The target is the phage tail tube protein GTA-gp10: MVNRHRGEICAMLDGREWTLCLTLGALAELEASFGAEDLAVLLRRFSASPLSAGDIIKIVAAGLRGGGNEIAASEVAQMRTEGGVTGFARIVSELLSATFGESKSQLPAVNN

The starting antibody Fv (numbered sequentially along each chain, with H: for heavy, L: for light and no prefix for target residues): VH: QITLKESGPTLVKPTQTLTLTCTFSGFSLSKSGVSVSWIRQPPGKALEWLASIAWNDLKFYNPSLKSRLTVTKDTSKNQVVLTMTNMDPVDTATYYCARITLVEPTYWGQGTLVTVSS VL: DIQMTQSPSSLSTSVGDRVTITCRASQDIGEYLAWYQQKPGKAPKLLIYDIYSGAVGVASRFSGSGSGTDFTFTISSLQPEDVATYFCQQYDSFPHTFGQGTKLEIK

The two are predicted to dock like this:
């Protein structure tokens, strides 16, 4: 059912199973939301700093919408998963892994 | 159970190169959104972030120290290595490695005191 | 670099008292602010993240408030085990920077 080859993951939210995916549309949404000019900037933002709870909600919401669900970030903020906020962080980690995978050392060191 | 531990010399002479190893367990640095950071604290002073290395091999350095710092990882050994060149007595500090994700419990090593003295 | 200015540098008060520590950032850091507790010889422990949120397993007497550049950390009723140094930290941009700390003691 879930196709990780296409960047899909499965997550248990509010006691049911959801499909999440950072589609091109979801990534464009996140670029705008985080003020990133392109995908490489977005990836560096997610790698450079710890994600806030607000950041996590935005990423999960974008993933849920990309997975075919009609849901707002405010609704995601009210959802529950095992482990609470840390459970959401694990969902984000899995989603990013399915989307971006491991990058090779060809990216330059970032000095912000 | 996540643990991190710093290892390396505790006494270094001025101009020498410091090499510290962070050995960790309970997580893999190959997972998305995970990074390991090096942070130091001179006695009685504020913490200072030095460098971070992320799951995707991106490396981040404190600009004031960038020319002296190198961070690398060996994912198969669960290790991150910090190298700091041209040590000076002002670099005397406790050096920590840490996994900081903020929405999850933070994990810090015990720290290792490195004294730079003749 | 974003400078974090913390006050007071030290504070001595009684068990049961309300403790207030402030932190000011040199520029707007949004909600990217944390508070840490550090006891002598130990690594820092995260207490508060995202200005207001208590970390896992952290007592409810610890709270945070503020916005933009001005932030406050509060202990509602000081306990003997709260003797420590407290730091603010911003994680809005690299390098992540820390306040100089507030040493809290009991009279």
């Amino acid at each position: 059912m879930v196709n990780r080859h296409r960047g899909e993951i499965c997550a248990m939210l509010d006691g049911r199973e959801w499909t999440l995916c950072l589609t091109l549309g979801a990534l464009a949404e996140l670029e705008a939301s985080f003020g990133a000019e392109d995908l490489a900037v977005l990836l560096r933002r997610f790698s450079a700093s710890p994600l806030s709870a607000g950041d996590i909600i935005k990423i999960v919401a974008a993933g849920l919408r990309g997975g075919g669900n009609e849901i707002a970030a405010s609704e995601v903020a009210q959802m529950r998963t095992e482990g609470g906020v840390t459970g959401f962080a694990r969902i984000v980690s899995e989603l990013l892994s399915a989307t971006f995978g491991e990058s090779k050392s060809q990216l330059p060191a970032v000095n912000n | 159970q996540i643990t991190l531990k710093e290892s390396g010399p505790t006494l270094v002479k001025p101009t020498q190169t410091l090499t510290l190893t962070c050995t960790f367990s309970g997580f893999s640095l190959s997972k998305s959104g995970v990074s390991v950071s090096w942070i130091r604290q001179p006695p009685g002073k504020a913490l200072e972030w030095l460098a971070s290395i992320a799951w995707n091999d991106l490396k981040f350095y404190n600009p004031s120290l960038k020319s002296r710092l190198t961070v690398t990882k060996d994912t198969s050994k669960n290790q991150v290595v910090l190298t700091m060149t041209n040590m000076d007595p002002v670099d005397t500090a406790t050096y920590y490695c840490a996994r900081i994700t903020l929405v999850e419990p933070t994990y810090w090593g015990q720290g290792t005191l490195v004294t730079v003295s003749s | 670099d974003i400078q974090m200015t913390q006050s007071p540098s030290s504070l001595s008060t009684s068990v049961g008292d309300r403790v207030t520590i402030t932190c000011r950032a040199s520029q707007d850091i949004g909600e990217y602010l944390a508070w840490y507790q550090q006891k002598p010889g130990k690594a820092p422990k995260l207490l508060i993240y995202d200005i207001y949120s208590g970390a896992v397993g952290v007592a409810s007497r610890f709270s945070g408030s503020g916005s933009g550049t001005d932030f406050t950390f509060t202990i509602s009723s000081l306990q003997p085990e709260d003797v420590a140094t407290y730091f603010c930290q911003q994680y809005d941009s690299f390098p992540h920077t820390f306040g100089q700390g507030t040493k809290l003691e009991i009279k």

All structures and effects described here come from computation, and none has been measured experimentally.

Taken together, H:Asp57 to Glu and H:Tyr61 to Asn appear to disfavor predicted binding. Neither original CDR-H2 residue has a steady contact with the target, and the mutant cannot be placed reliably, so the contacts don't explain the loss.

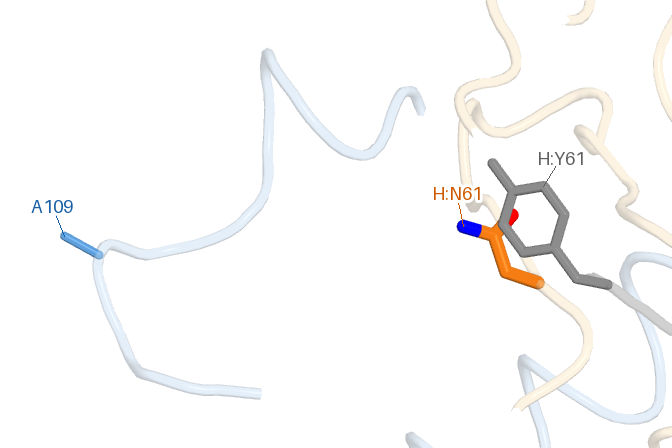
H:Tyr61 to Asn with target Ala109, showing the old side chain in gray, the new one in orange and the target in blue. Throughout, dashed lines are the polar contacts of just the one model drawn; only those that persist from model to model count as bonds in the text.

Upon mutating H:Tyr61 to Met and H:Thr101 to Glu, the complex is predicted to form less readily. H:Thr101 grazes target Pro50 and Leu51, nonpolar neighbors that may suit a carboxylate poorly. The mutant's pose is uncertain, though, and losing H:Tyr61 could also matter.

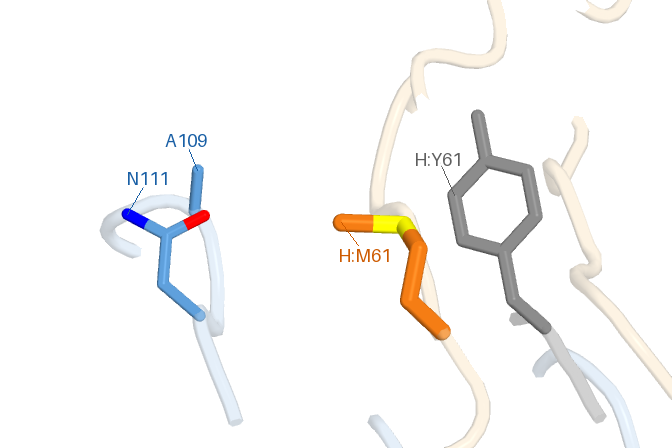
H:Tyr61 to Met, with target Ala109 and Asn111.

Introduced into the running best, still the starting Fv, H:Phe60 to Trp and L:His96 to Ser produce a large loss in predicted binding. H:Phe60 rests against target Ser47 and Ala48, while L:His96 hydrogen-bonds to Ser49. No dependable pose emerges; the indole may be too bulky, or serine too short to keep that bond.

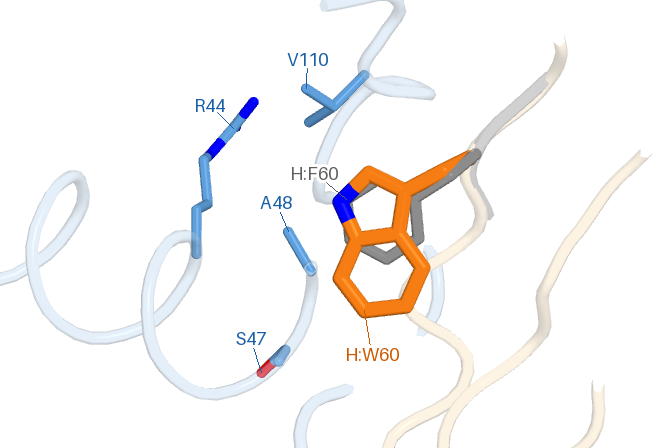
H:Phe60 to Trp, overlaid on the earlier pose, with target Arg44, Ser47, Ala48 and Val110.

On its own, L:Tyr32 to Phe appears to compromise predicted binding severely. The tyrosine lies against target Ser52 and Asp55 and hydrogen-bonds to Arg45 and Asp55. Phenylalanine lacks only the hydroxyl, yet the mutant has no convincing pose, which suggests that those polar bonds help anchor the light chain.

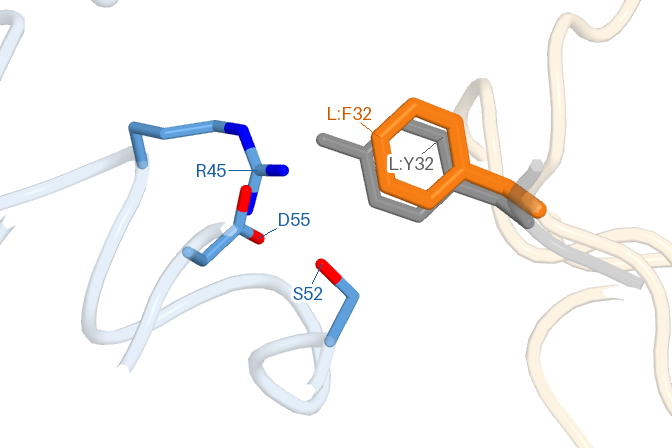
L:Tyr32 to Phe, overlaid on the earlier pose, with target Arg45, Ser52 and Asp55.

The mutant with H:Lys31 to Thr and L:Tyr91 to Phe shows better predicted binding and becomes the running best. H:Thr31 only brushes target Ser93, as the lysine did. L:Phe91 keeps the ring against Pro50 and adds a hydrogen bond from its backbone to Ser49, so this hydroxyl seems dispensable. Elsewhere, H:Leu58 picks up Val110, while H:Ser32 loses packing with Ser93 and H:Trp55 with Glu102. Either mutation could account for the gain.

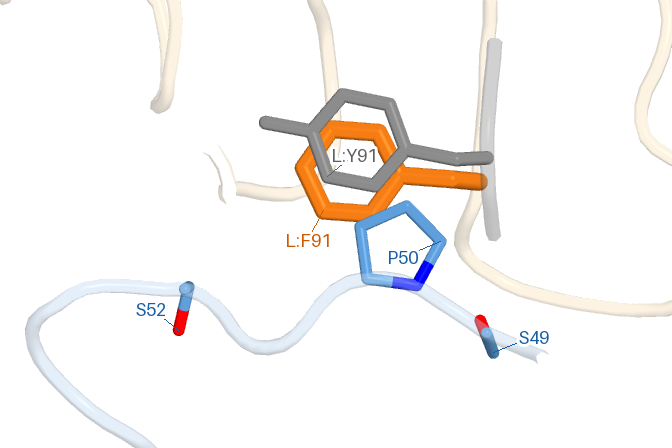
L:Tyr91 to Phe, with target Ser49, Pro50 and Ser52.

For L:Phe94 to Arg, the predicted effect on binding is strongly unfavorable. The phenyl ring covers target Ala48 and Ser49, and the mutant finds no clear placement. These small, neutral residues probably offer little to compensate a long, charged side chain.

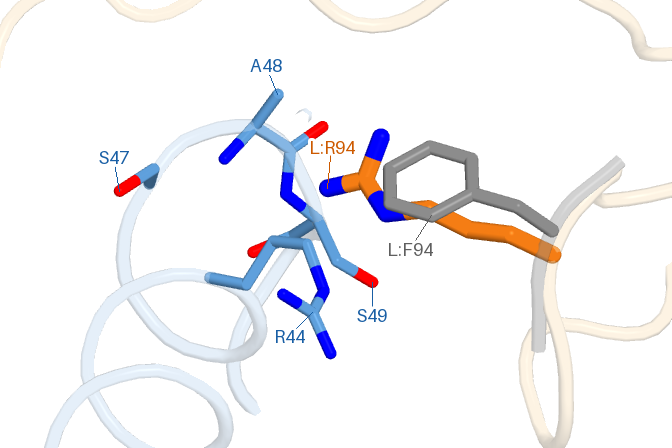
L:Phe94 to Arg, overlaid on the earlier pose, with target Arg44, Ser47, Ala48 and Ser49.

As a pair, H:Ser32 to Val and H:Phe60 to Arg appear to disfavor predicted binding sharply. H:Ser32 hydrogen-bonds to the backbone of target Ser97, which a valine side chain cannot do. H:Phe60 now also lies against Arg44, where another arginine could be repelled. Without a trustworthy pose, both explanations remain tentative.

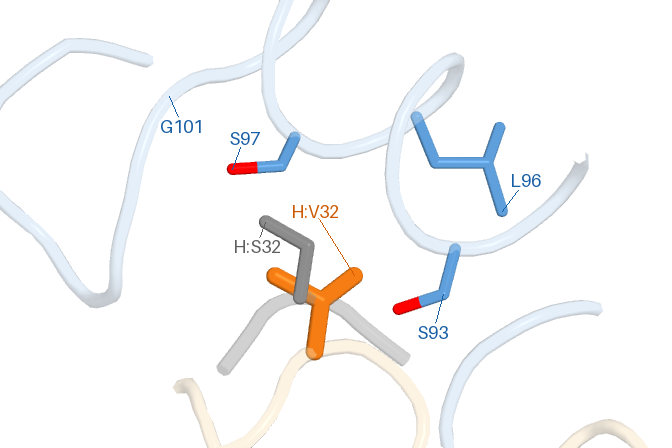
H:Ser32 to Val, with target Ser93, Leu96, Ser97 and Gly101.

With H:Gly33 to Glu and L:Asp50 to Ser, the complex is expected to form less readily. The glutamate only skims target Arg90 and Ser93, forming no salt bridge. L:Ser50 gives up the aspartate's hydrogen bond to the Ala53 backbone and most of its contact with Ser52. H:Trp55 gains bonds to the backbone of Phe46 and Ser47, but H:Ser32 lets go of Leu96 and Ser97, apparently a poor trade overall.

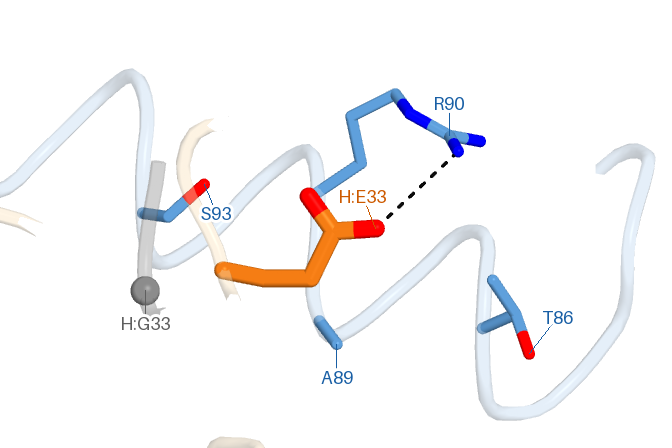
H:Gly33 to Glu, with the old binder overlaid on the new pose beside target Thr86, Ala89, Arg90 and Ser93.

In the running best, H:Trp55 to Asn and L:Glu31 to Asn produce a steep loss in modelled binding. The indole contacts target Leu43 and Ser47, a span asparagine is unlikely to cover. L:Glu31 sits near the like-charged Asp55 but also hydrogen-bonds to Ser52. Any relief from removing its charge is outweighed, and the mutant's pose is unresolved.

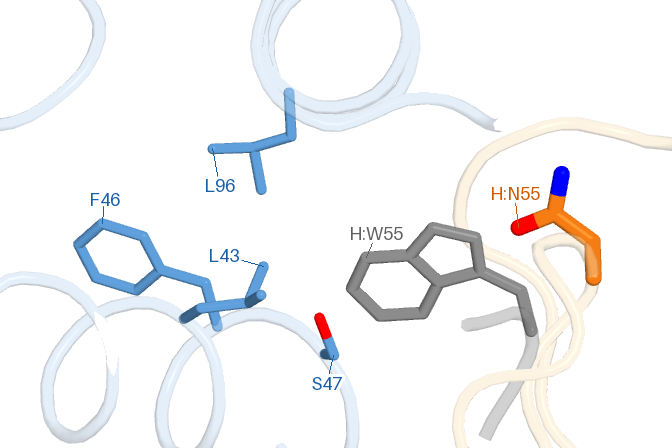
H:Trp55 to Asn, with target Leu43, Phe46, Ser47 and Leu96.

Combining H:Trp55 to Asn with H:Glu104 to Gln appears to compromise predicted binding badly. H:Glu104 has only a glancing contact with target Thr86, and again there is no reliable pose. The lost indole is the common suspect in these two mutants, although neither isolates it.

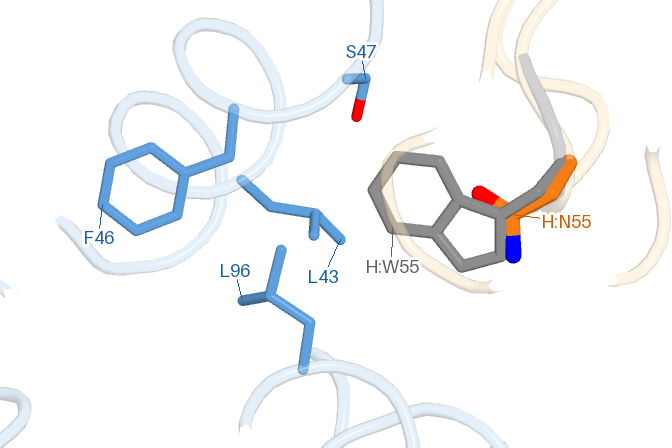
H:Trp55 to Asn, overlaid on the earlier pose, with target Leu43, Phe46, Ser47 and Leu96.

The L:Phe94 to Leu mutant shows better computed binding and is carried forward. Where the ring covered target Ala48 and Ser49, leucine just reaches Ala48. Packing is also lost between H:Ala54 and Ser47, H:Leu58 and Val110, and H:Ile100 and Pro50, so the contacts don't account for the gain. Considered alongside the arginine result, it suggests a preference for a modest nonpolar side chain here.

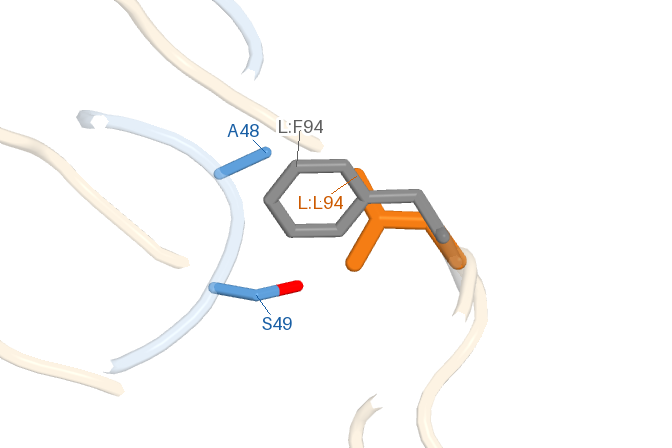
L:Phe94 to Leu, with target Ala48 and Ser49.

For H:Leu102 to Val with L:Phe91 to Ser, the predicted effect is very unfavorable. The original side chains sit against target Leu51 and Pro50, respectively. With both shortened the binder shifts, H:Val102 meeting Arg65 and L:Ser91 bonding through its backbone to Ser74, while H:Val103 leaves Val85. Nonpolar cover over Pro50 and Leu51 may be what keeps the antibody in register.

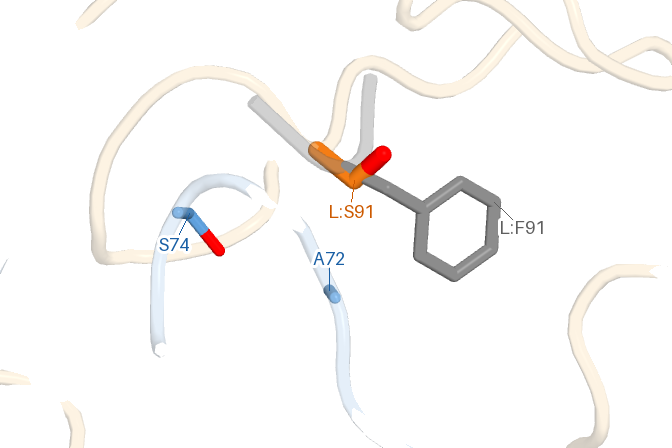
L:Phe91 to Ser, with the old binder overlaid on the new pose beside target Ala72 and Ser74.

Together, H:Thr31 to Asn and H:Leu102 to Asn appear to disfavor modelled binding strongly. H:Asn31 loses a faint contact with target Ser93, and H:Asn102 only grazes Pro50 and Leu51, where leucine nestled against Leu51. A polar amide in that greasy spot seems the likelier cause.

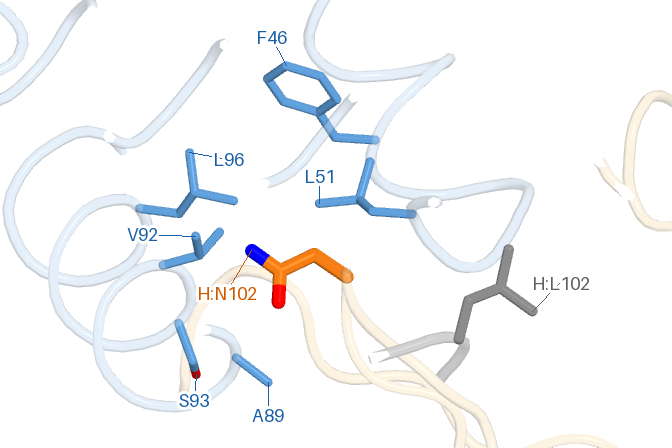
H:Leu102 to Asn, with the old binder overlaid on the new pose beside target Phe46, Leu51, Val92 and Leu96.

After H:Phe60 to Leu and H:Ile100 to Leu, the complex is predicted to form far less readily. H:Leu60 keeps target Ala48 and reaches Asn112, but drops the ring's contacts with Arg44 and Ser47. H:Leu100 loses a light touch on Pro50, and the pose moves. Both swaps remain hydrophobic, so shape probably matters at one or both sites.

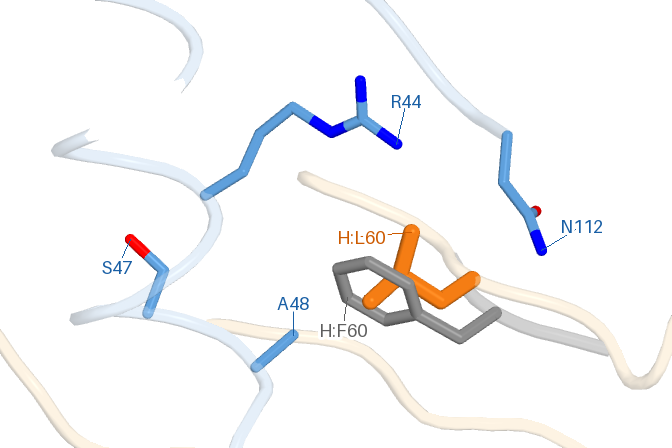
H:Phe60 to Leu, with target Arg44, Ser47, Ala48 and Asn112.

Introduced into the running best, H:Trp55 to Phe and H:Phe60 to Ser produce a large drop in predicted binding. H:Phe55 loses target Leu43 and merely skims Ser47 and residues 100 to 102. H:Ser60 trades packing across Arg44, Ser47 and Ala48 for a hydrogen bond to Arg44. Even a new salt bridge from H:Lys73 to Glu102 apparently cannot replace the aromatic surface.

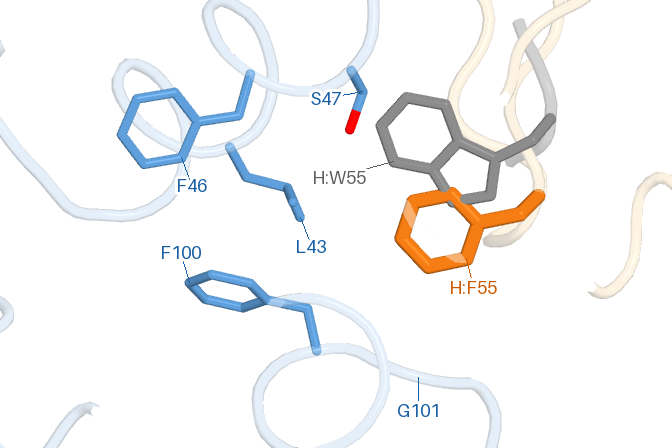
H:Trp55 to Phe, with target Leu43, Phe46, Ser47, Phe100 and Gly101.

Pairing H:Trp55 to Phe with H:Leu102 to Ile appears to compromise computed binding. Isoleucine keeps target Leu51 and adds Ile56, and H:Leu58 gains Leu43 and Val110. However, H:Phe55 hardly reaches Ser47, and H:Ser32 loses Leu96. The smaller ring is a plausible cause, though the branching of isoleucine could contribute.

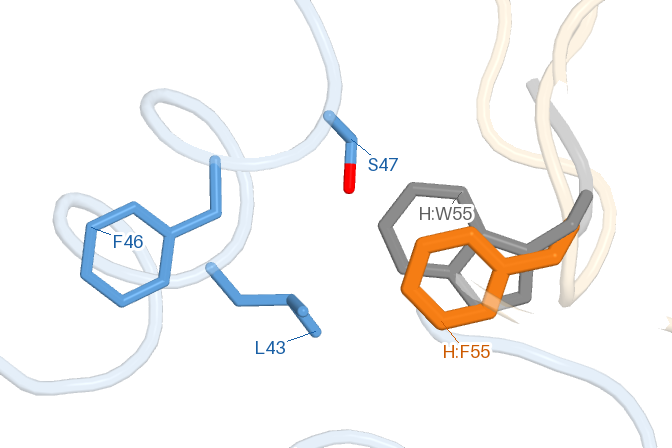
H:Trp55 to Phe, with target Leu43, Phe46 and Ser47.

The mutant with H:Thr101 to Tyr and H:Glu104 to Asn shows better predicted binding and takes over as the running best. Threonine scarcely met target Pro50, whereas tyrosine lies against Arg90 and Ser93 and hydrogen-bonds to Ser93. A ring with a polar tip plausibly suits this helix face. H:Asn104 contacts Pro50 in place of the glutamate's Thr86. Meanwhile H:Trp55 gains Phe46, H:Ile100 regains Pro50, and H:Leu102 forms a backbone-to-backbone hydrogen bond with Leu51. CDR-H3 seems better seated, though the two mutations' contributions can't be separated.

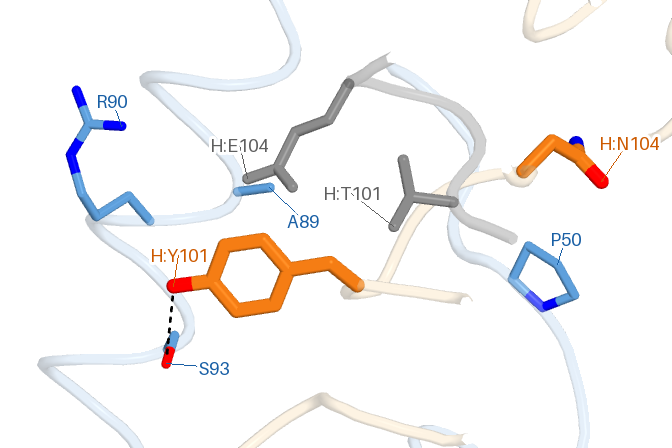
H:Thr101 to Tyr and H:Glu104 to Asn, with the old binder overlaid on the new pose beside target Pro50, Ala89, Arg90 and Ser93.

For H:Leu102 to Tyr, the predicted effect on binding is unfavorable. Leucine sits among target Leu51, Ala89, Val92 and Ser93. Tyrosine keeps the backbone bond and most of that packing, but exchanges Ala89 for Leu96, which H:Ser32 loses. Despite new contacts from H:Ser32 to Ser93 and L:Tyr49 to Ala53, this mostly nonpolar pocket seems to fit leucine better.

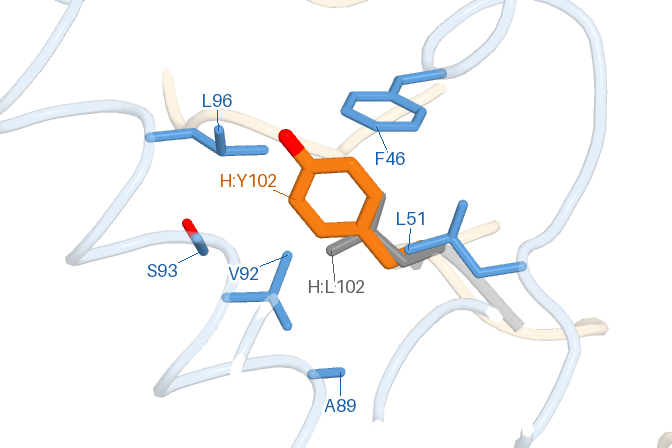
H:Leu102 to Tyr, with target Phe46, Leu51, Ala89, Val92, Ser93 and Leu96.

The best design overall carries H:Lys31 to Thr, H:Thr101 to Tyr, H:Glu104 to Asn, L:Tyr91 to Phe and L:Phe94 to Leu. Its interface is modelled with confidence, and it is predicted to bind far better than the start.

Its sequence is: VH: QITLKESGPTLVKPTQTLTLTCTFSGFSLSTSGVSVSWIRQPPGKALEWLASIAWNDLKFYNPSLKSRLTVTKDTSKNQVVLTMTNMDPVDTATYYCARIYLVNPTYWGQGTLVTVSS VL: DIQMTQSPSSLSTSVGDRVTITCRASQDIGEYLAWYQQKPGKAPKLLIYDIYSGAVGVASRFSGSGSGTDFTFTISSLQPEDVATYFCQQFDSLPHTFGQGTKLEIK

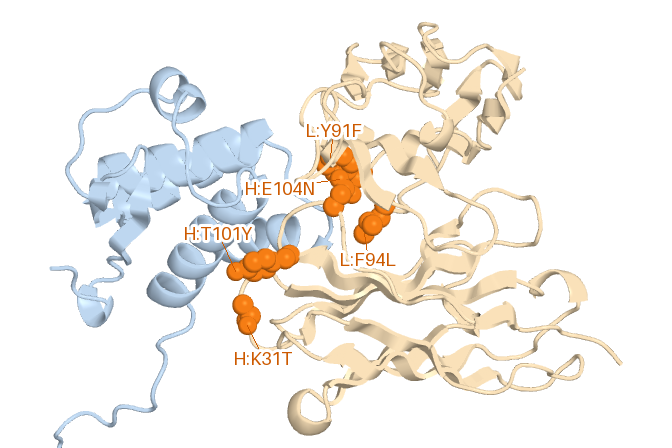
The whole final complex, with the target in pale blue, the binder in pale orange and the side chains that differ from the start as orange spheres.

For this target, the predictions favor a binder that covers the Ser49 to Ser52 loop and the helices beside it. At the center, they favor nonpolar contact with Pro50 and Leu51 from L:Phe91, H:Ile100 and especially H:Leu102, along with the pairing of H:Tyr101 against Arg90 and Ser93 and a neutral H:Asn104 against Pro50. Along Arg44 to Ala48, they favor the aromatic H:Trp55 and H:Phe60, although those were only changed alongside other mutations, and leucine over phenylalanine at L:94. Around the edges, they favor keeping hydrogen-bonding side chains: most clearly L:Tyr32 for Asp55, and probably L:His96 for Ser49 and L:Asp50 for the Ala53 backbone, with a small H:Ser32 beside Leu96 and Ser97.

The clearest things to avoid, each seen in a single mutant, are removing the L:Tyr32 hydroxyl, arginine at L:94 and tyrosine at H:102. The paired mutants also argue against shrinking the heavy-chain aromatics or putting a shorter or polar side chain at H:102.